The antibody Fv covered a surface of the bacterial sensor histidine kinase RcsC centered on a short strand and the long loop after it, where hydrophobic side chains lay among charged ones. All structures and binding effects described here came from computation, not from experiments.

Target sequence: MRLRVVVVDDDELIRSLTSSALESRGYEVIACSEPLFCPVYLDRKCPCPQNQLCCDVIITDINMPNMTGLEFIENQRKNGCKVPYMAIMSGSWTDAELEQAKSLGCHVFRKPLSIDVFDEWLDECEKSIDPNRKLSDFPYKNQQD

Starting Fv: VH: EVQLVESGGGLVQPGGSLRLSCAASGFTDDNAPLHWVRQAPGKGLEWVGLILSDLGITIYDPKFQDRATISADNSKNTAYLQMNSLRAEDTAVYYCARIDGGGFAYWGQGTLVTVSS VL: DIQMTQSPSSLSASVGDRVTITCRASRDVGGYVNWYQQKPGKAPKVLIYYTSTLEEGVPSRFSGSGSGTDYTLTISSLQPEDFATYYCLQFAKAPLTFGQGTKVEIK

A model of the two together, with the target as the first chain:
Amino acid sequence: MRLRVVVVDDDELIRSLTSSALESRGYEVIACSEPLFCPVYLDRKCPCPQNQLCCDVIITDINMPNMTGLEFIENQRKNGCKVPYMAIMSGSWTDAELEQAKSLGCHVFRKPLSIDVFDEWLDECEKSIDPNRKLSDFPYKNQQD
Amino acid sequence: EVQLVESGGGLVQPGGSLRLSCAASGFTDDNAPLHWVRQAPGKGLEWVGLILSDLGITIYDPKFQDRATISADNSKNTAYLQMNSLRAEDTAVYYCARIDGGGFAYWGQGTLVTVSS
Amino acid sequence: DIQMTQSPSSLSASVGDRVTITCRASRDVGGYVNWYQQKPGKAPKVLIYYTSTLEEGVPSRFSGSGSGTDYTLTISSLQPEDFATYYCLQFAKAPLTFGQGTKVEIK
Repeated sequence: MRLRVVVVDDDELIRSLTSSALESRGYEVIACSEPLFCPVYLDRKCPCPQNQLCCDVIITDINMPNMTGLEFIENQRKNGCKVPYMAIMSGSWTDAELEQAKSLGCHVFRKPLSIDVFDEWLDECEKSIDPNRKLSDFPYKNQQD
Repeated sequence: EVQLVESGGGLVQPGGSLRLSCAASGFTDDNAPLHWVRQAPGKGLEWVGLILSDLGITIYDPKFQDRATISADNSKNTAYLQMNSLRAEDTAVYYCARIDGGGFAYWGQGTLVTVSS
Repeated sequence: DIQMTQSPSSLSASVGDRVTITCRASRDVGGYVNWYQQKPGKAPKVLIYYTSTLEEGVPSRFSGSGSGTDYTLTISSLQPEDFATYYCLQFAKAPLTFGQGTKVEIK
């Protein structure tokens, strides 16, 4: 199944490697270096047309300048984002961070990322996502109806 | 109708301070980021920074971080740019702007700040 | 900080000419590049966002392309109203940075 995944990570190498792994699964990847200029967040509102999701999965690093991955996901939820799967990656997790991620319904990954763990989670996402769902033309503003 | 209006420009002595205002009206989302962009006479565009007032987040180009403060008053739908320790090179038209769909779709008319030598 | 190096700095062309303006980013900006037109005494106007998406109401003679570090604005058939200065902008990472501008003069 072809998923659309948004990847947010300020580390260019990690962002590229994560994107390549997702692309090798046949996924459409939208890569961003930080949340504020990520298309799913940029206008501070859900950009998705009614009943058409902007993406299936958001995967974000936790430590980024200006806004953490936890802050990013929290604001996505507050702004009515309907993306079904969200995950946060960190090299280290405090108990407070794990509590917050759990309360937001996020999957957590520990860096360095094990490809087997990553693939197992993506397989679970594919099982629960409707293969006939419609995705918006996001991030392309002028292509929407 | 959607509108951004800058004000507060004028003549300032070197070393002085100035506060610019950007009043927003007609926007349906009150929490979208507001950006400041400037342009020296005959020169190119330069991004100064932004504010997300509901989250208390401000981001500056490092060139301005020591002497610029962006703030907002959401009850007035107004953002502010406070500039301190002004120099001749700060002479510019200052715009406020908002992004829509990944680009600065909304701009004010600009307000001129002149720092006399 | 990501530098955007725009070229040429100015050009003169005849009505009907094809005009090409380039921007080079100092690092990969992932297609997060906009193009703006500015006429004297006016605020900038967005033409193209995210490399190639034309803003509504912008004439189809304008187009954008590129990837990675290299981006291009093309005017397929220059019109008299296209006399202006053009800027690229990267919005991949703060601080947002503009190119130096390209002044287009009609012969």

Numbering is sequential along each chain rather than by an antibody scheme. Binder residues are marked heavy or light, and all others belong to RcsC.

In the starting design, the first baseline, heavy Leu50, light Ala94 and light Leu96 gathered around Phe37, while heavy Ile99 lay against Leu42. Heavy Asp54 formed a salt bridge with Arg44.

The first mutant changed heavy Gly101 to Ser and light Tyr32 to Leu, and predicted affinity decreased. The serine met Tyr140 and Lys141 but lacked the glycine's backbone hydrogen bond to Asp43. The leucine kept contact with Pro39 and added Cys32, yet had no hydroxyl to replace the tyrosine's bond to the Ala31 backbone. Either missing bond could have contributed.

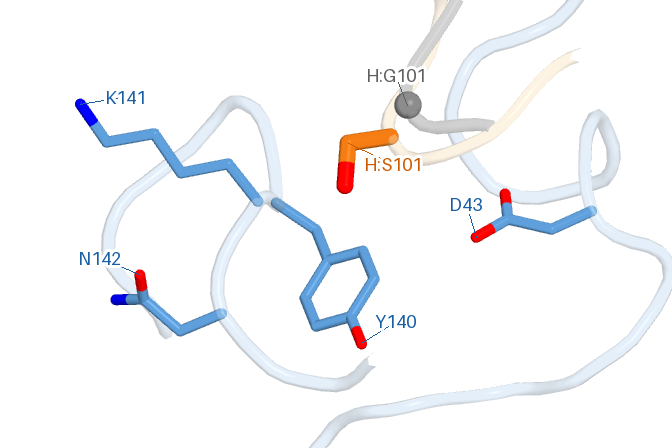
Heavy Gly101 to Ser, with the old residue in gray, the new one in orange, and target Asp43, Tyr140 and Lys141 in blue. Throughout, dashed lines are the polar contacts of just the one model drawn; the description keeps to bonds found in a majority of the models.

Changing heavy Asp100 to Arg left computed binding about the same. The aspartate had sat near the like-charged Asp43, whereas the arginine only grazed it. Reversing the charge produced no salt bridge, and the substitution was not kept.

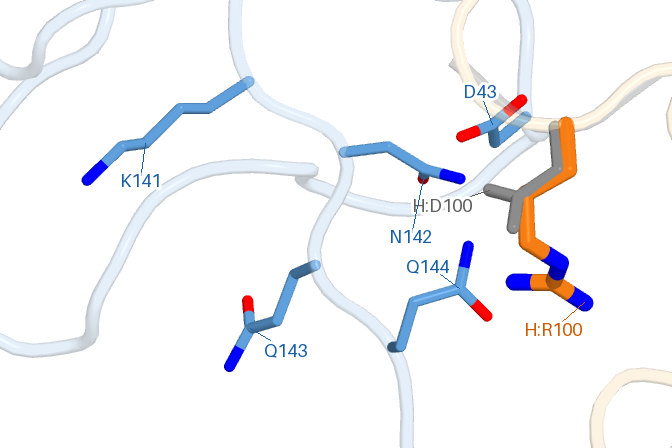
Heavy Asp100 to Arg, shown with target Asp43 and Lys141 through Gln144.

Heavy Pro33 to Gly with light Thr53 to Pro ranked about level with the baseline, which stayed in place. The glycine gave up faint contacts with Leu42 and Arg44, and heavy Leu52 also came off Arg44. The new proline rested on Tyr140, which the threonine had only brushed. These small changes may have offset one another or mattered little.

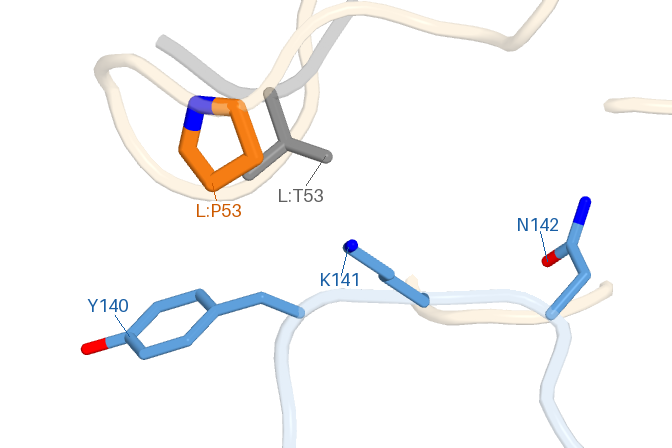
Light Thr53 to Pro, shown with target Tyr140, Lys141 and Asn142.

Pairing heavy Leu52 to Tyr with heavy Ile59 to Pro made no appreciable difference to predicted affinity. The tyrosine retained the leucine's contacts with Leu36 and Arg44, added Tyr41, and hydrogen-bonded to the backbone of Leu36 and Leu42. The proline kept Asn66 and added Leu36, while light Phe91 reached Leu42. The richer contacts did not explain the flat result, and neither substitution was retained.

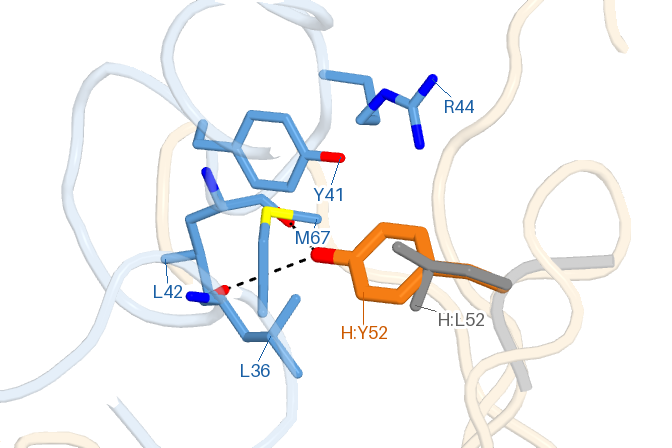
Heavy Leu52 to Tyr, shown with target Leu36, Tyr41, Leu42 and Arg44.

Heavy Leu52 to Tyr was next combined with heavy Gly102 to Leu, for a large predicted loss. This time the tyrosine touched Leu36 and Tyr41 without the hydrogen bonds or the Arg44 contact. The new leucine lay against Pro39 and Leu42, where glycine had scarcely reached Leu42. Heavy CDR3 may have needed the small size or flexibility of glycine, although that substitution was never tested alone.

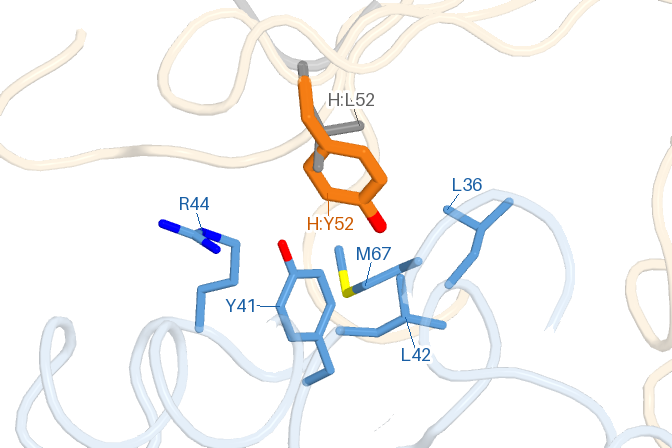
Heavy Leu52 to Tyr, with target Leu36, Tyr41, Leu42, Arg44 and Met67 drawn.

The mutant carrying light Tyr49 to Trp and light Thr53 to Phe ranked lower. The tryptophan, a framework residue, firmed up a marginal contact with Lys141, and the phenylalanine traded faint contacts at Tyr140 and Lys141 for Phe138. Elsewhere, heavy Asn31 met Arg44 and light Lys93 met Glu34. The added contacts left the decline unexplained, and the starting design remained the baseline.

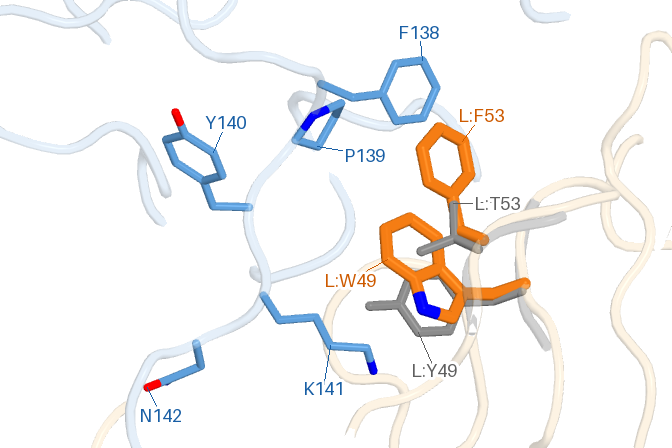
Light Tyr49 to Trp and light Thr53 to Phe, shown with target Phe138 through Asn142.

With heavy Ile57 to Arg and heavy Asp100 to Lys, computed binding went up. In heavy CDR2, isoleucine had only skimmed Asn66 and Met67, but the longer, positively charged arginine hydrogen-bonded to the Asn66 backbone and formed a salt bridge with Glu71. The lysine removed a like charge near Asp43 while hardly touching it, much as arginine had done there without effect. Light Tyr50 lost Pro139, and light Ala92 lost its backbone bond to Ser33. The new polar contacts offered a plausible explanation, but neither substitution was isolated. Both entered the baseline.

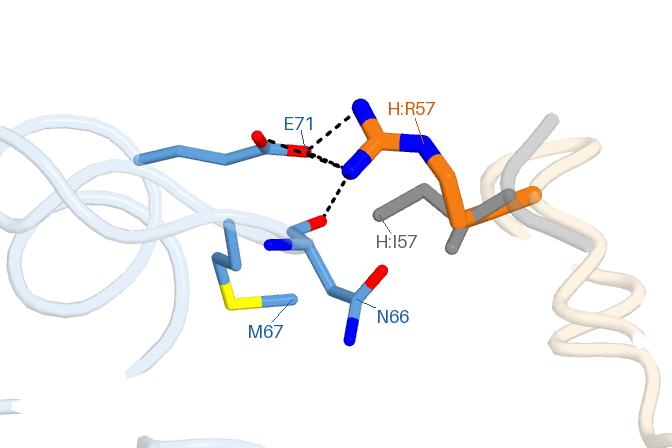
Heavy Ile57 to Arg, shown with target Asn66, Met67 and Glu71.

Heavy His35 to Met was computed to be strongly unfavorable. Histidine had made only glancing contact with Phe37, and methionine made no stable contact at all. Nearby, heavy Leu52 left Arg44, heavy Asp29 picked it up, and heavy Leu52 and heavy Leu55 both met Tyr41. This rearrangement suggested that the rigid, polar ring had helped to position the surrounding loops, and the histidine stayed.

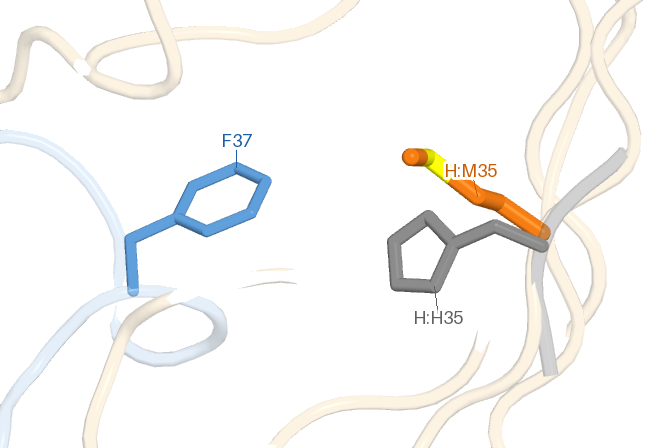
Heavy His35 to Met, shown with target Phe37.

Predicted affinity held roughly steady for light Ser52 to Gln. Serine had no lasting contact with the target, and the longer glutamine just reached Tyr140, while light Tyr50 regained Pro139. These peripheral contacts appeared to count for little, and the baseline was unchanged.

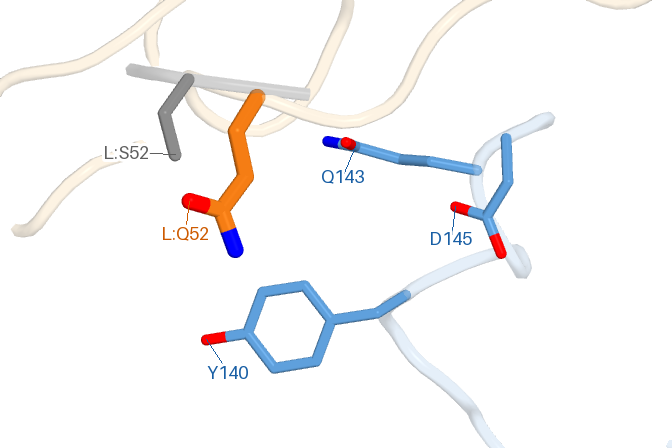
Light Ser52 to Gln, shown with target Tyr140, Gln143 and Asp145.

Light Ala92 to Asp gave a predicted gain. In the baseline, the alanine lay only loosely against Ser33, Glu34 and Phe37, whereas aspartate hydrogen-bonded to Ser33. A carboxylate is a good acceptor for a serine hydroxyl, and this bond was the likely source of the improvement. The substitution was carried forward.

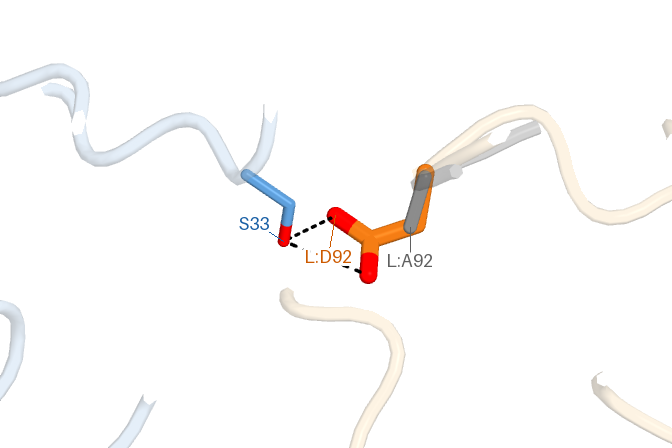
Light Ala92 to Asp, shown with target Ser33.

After heavy Ile59 to Val and light Lys93 to Pro, computed binding went down. The shorter valine kept Asn66 but lost Leu36, while the proline preserved the lysine's contacts with Ser33 and Glu34. Heavy His35 and heavy Ile99 gained contact with Phe37, and light Asp92 bonded to the Ser33 backbone. Losing Leu36, or constraining light CDR3 with proline, may have outweighed those additions. The pair was dropped.

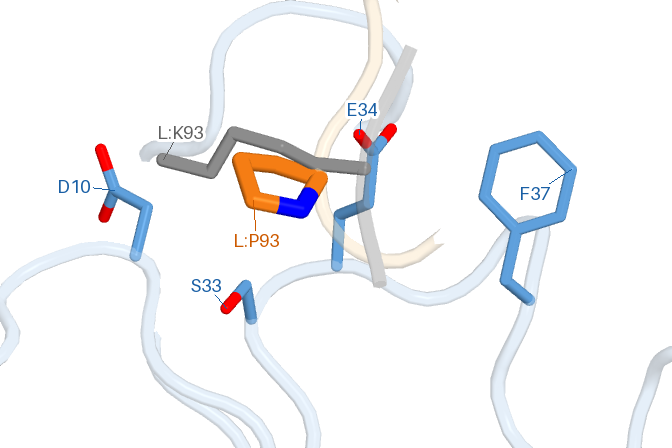
Light Lys93 to Pro, shown with target Asp10, Ser33, Glu34 and Phe37.

Heavy Ile99 to Phe together with light Gly30 to Leu ranked higher. The phenylalanine kept the isoleucine's contact with Leu42 and extended to Phe37, against which heavy His35 and light Phe91 also settled. The leucine covered Arg15, Ala31 and Cys32, where glycine had made no consistent contact, and heavy Leu55 met Arg44. Burying more nonpolar surface at either site could have accounted for the predicted gain. This mutant became the baseline.

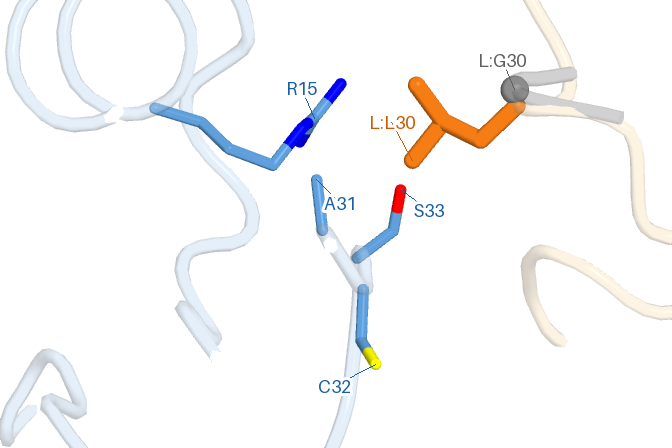
Light Gly30 to Leu, shown with target Arg15, Ala31, Cys32 and Ser33.

Combining heavy Pro33 to Leu with light Phe91 to Pro produced a predicted loss. The leucine, like the proline it replaced, remained at the fringe of the target, and the new light-chain proline barely reached Phe37. Heavy His35 also lost Phe37, heavy Asn31 lost Arg44, and heavy Leu52 exchanged Leu36 for Tyr41. Although light Ala94 gained contact with Phe37, a looser enclosure of that ring or altered loop shapes may have been responsible.

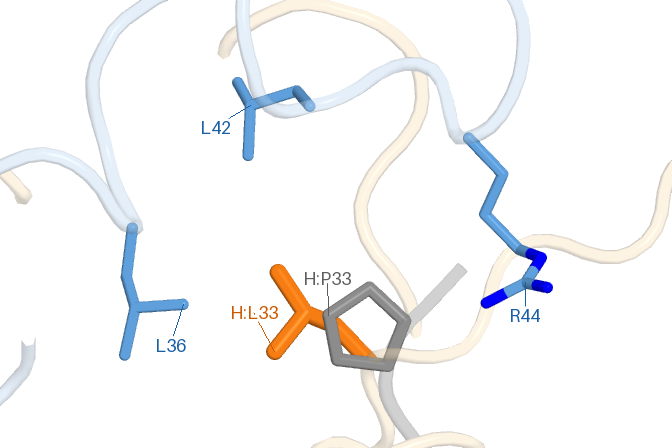
Heavy Pro33 to Leu, shown with target Leu36, Leu42 and Arg44.

Light Arg27 to Lys was computed to be about neutral. The arginine's tenuous contact with Glu12 disappeared, and light Lys93 gained contact with Glu34. This charge-preserving exchange at the rim seemed to matter little and was not adopted.

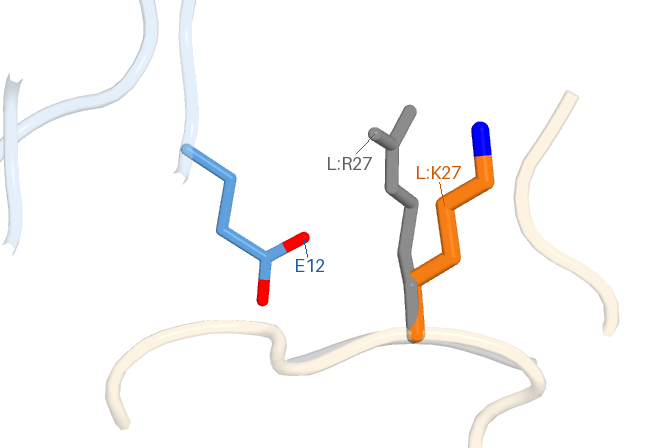
Light Arg27 to Lys, shown with target Glu12.

The best design combined heavy Ile57 to Arg, heavy Ile99 to Phe, heavy Asp100 to Lys, light Gly30 to Leu and light Ala92 to Asp. It ranked far higher than the start in predicted binding, and its interface was modelled with confidence.

Final Fv: VH: EVQLVESGGGLVQPGGSLRLSCAASGFTDDNAPLHWVRQAPGKGLEWVGLILSDLGRTIYDPKFQDRATISADNSKNTAYLQMNSLRAEDTAVYYCARFKGGGFAYWGQGTLVTVSS VL: DIQMTQSPSSLSASVGDRVTITCRASRDVLGYVNWYQQKPGKAPKVLIYYTSTLEEGVPSRFSGSGSGTDYTLTISSLQPEDFATYYCLQFDKAPLTFGQGTKVEIK

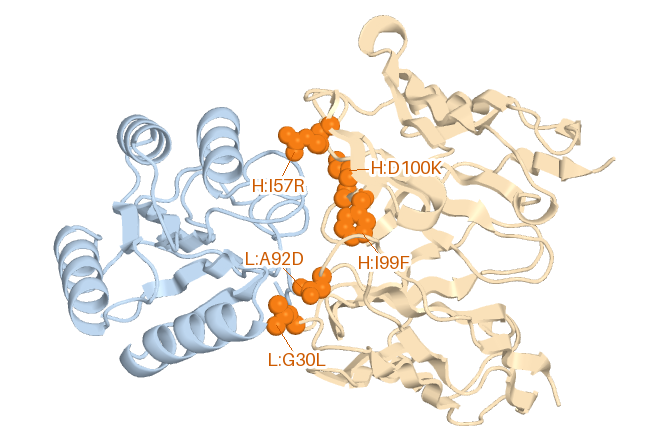
The whole final complex, with RcsC in pale blue, the Fv in pale orange, and side chains that differ from the start as orange spheres.

Taken together, the predictions favored a hydrophobic center over Leu36, Phe37 and Leu42. Aromatic rings at heavy 99 and light 91 surrounded Phe37 along with heavy His35 and light Leu96, while leucines at heavy 50 and 52 covered Leu36. Beside this center, light Leu30 and light Tyr32 lay over Ala31 and Cys32, with the tyrosine also supplying a hydrogen bond.

Around it, the favored design matched polar partners: arginine at heavy 57 for Glu71 and the Asn66 backbone, aspartate at heavy 54 for Arg44, and aspartate at light 92 for Ser33. It kept backbone hydrogen bonds from heavy Gly101 to Asp43 and from light Ala94 to Glu34. A positive charge at heavy 100 was tolerated, with no evidence of a benefit on its own.

The predictions argued most directly against methionine in place of heavy His35. With less certainty, because the substitutions came in pairs, they disfavored replacing the glycines at heavy 101 and 102, removing the ring at light 32, and placing proline at light 91 or 93. Extra contact with the stretch from Phe138 to Lys141 brought no predicted gain in any mutant that made it.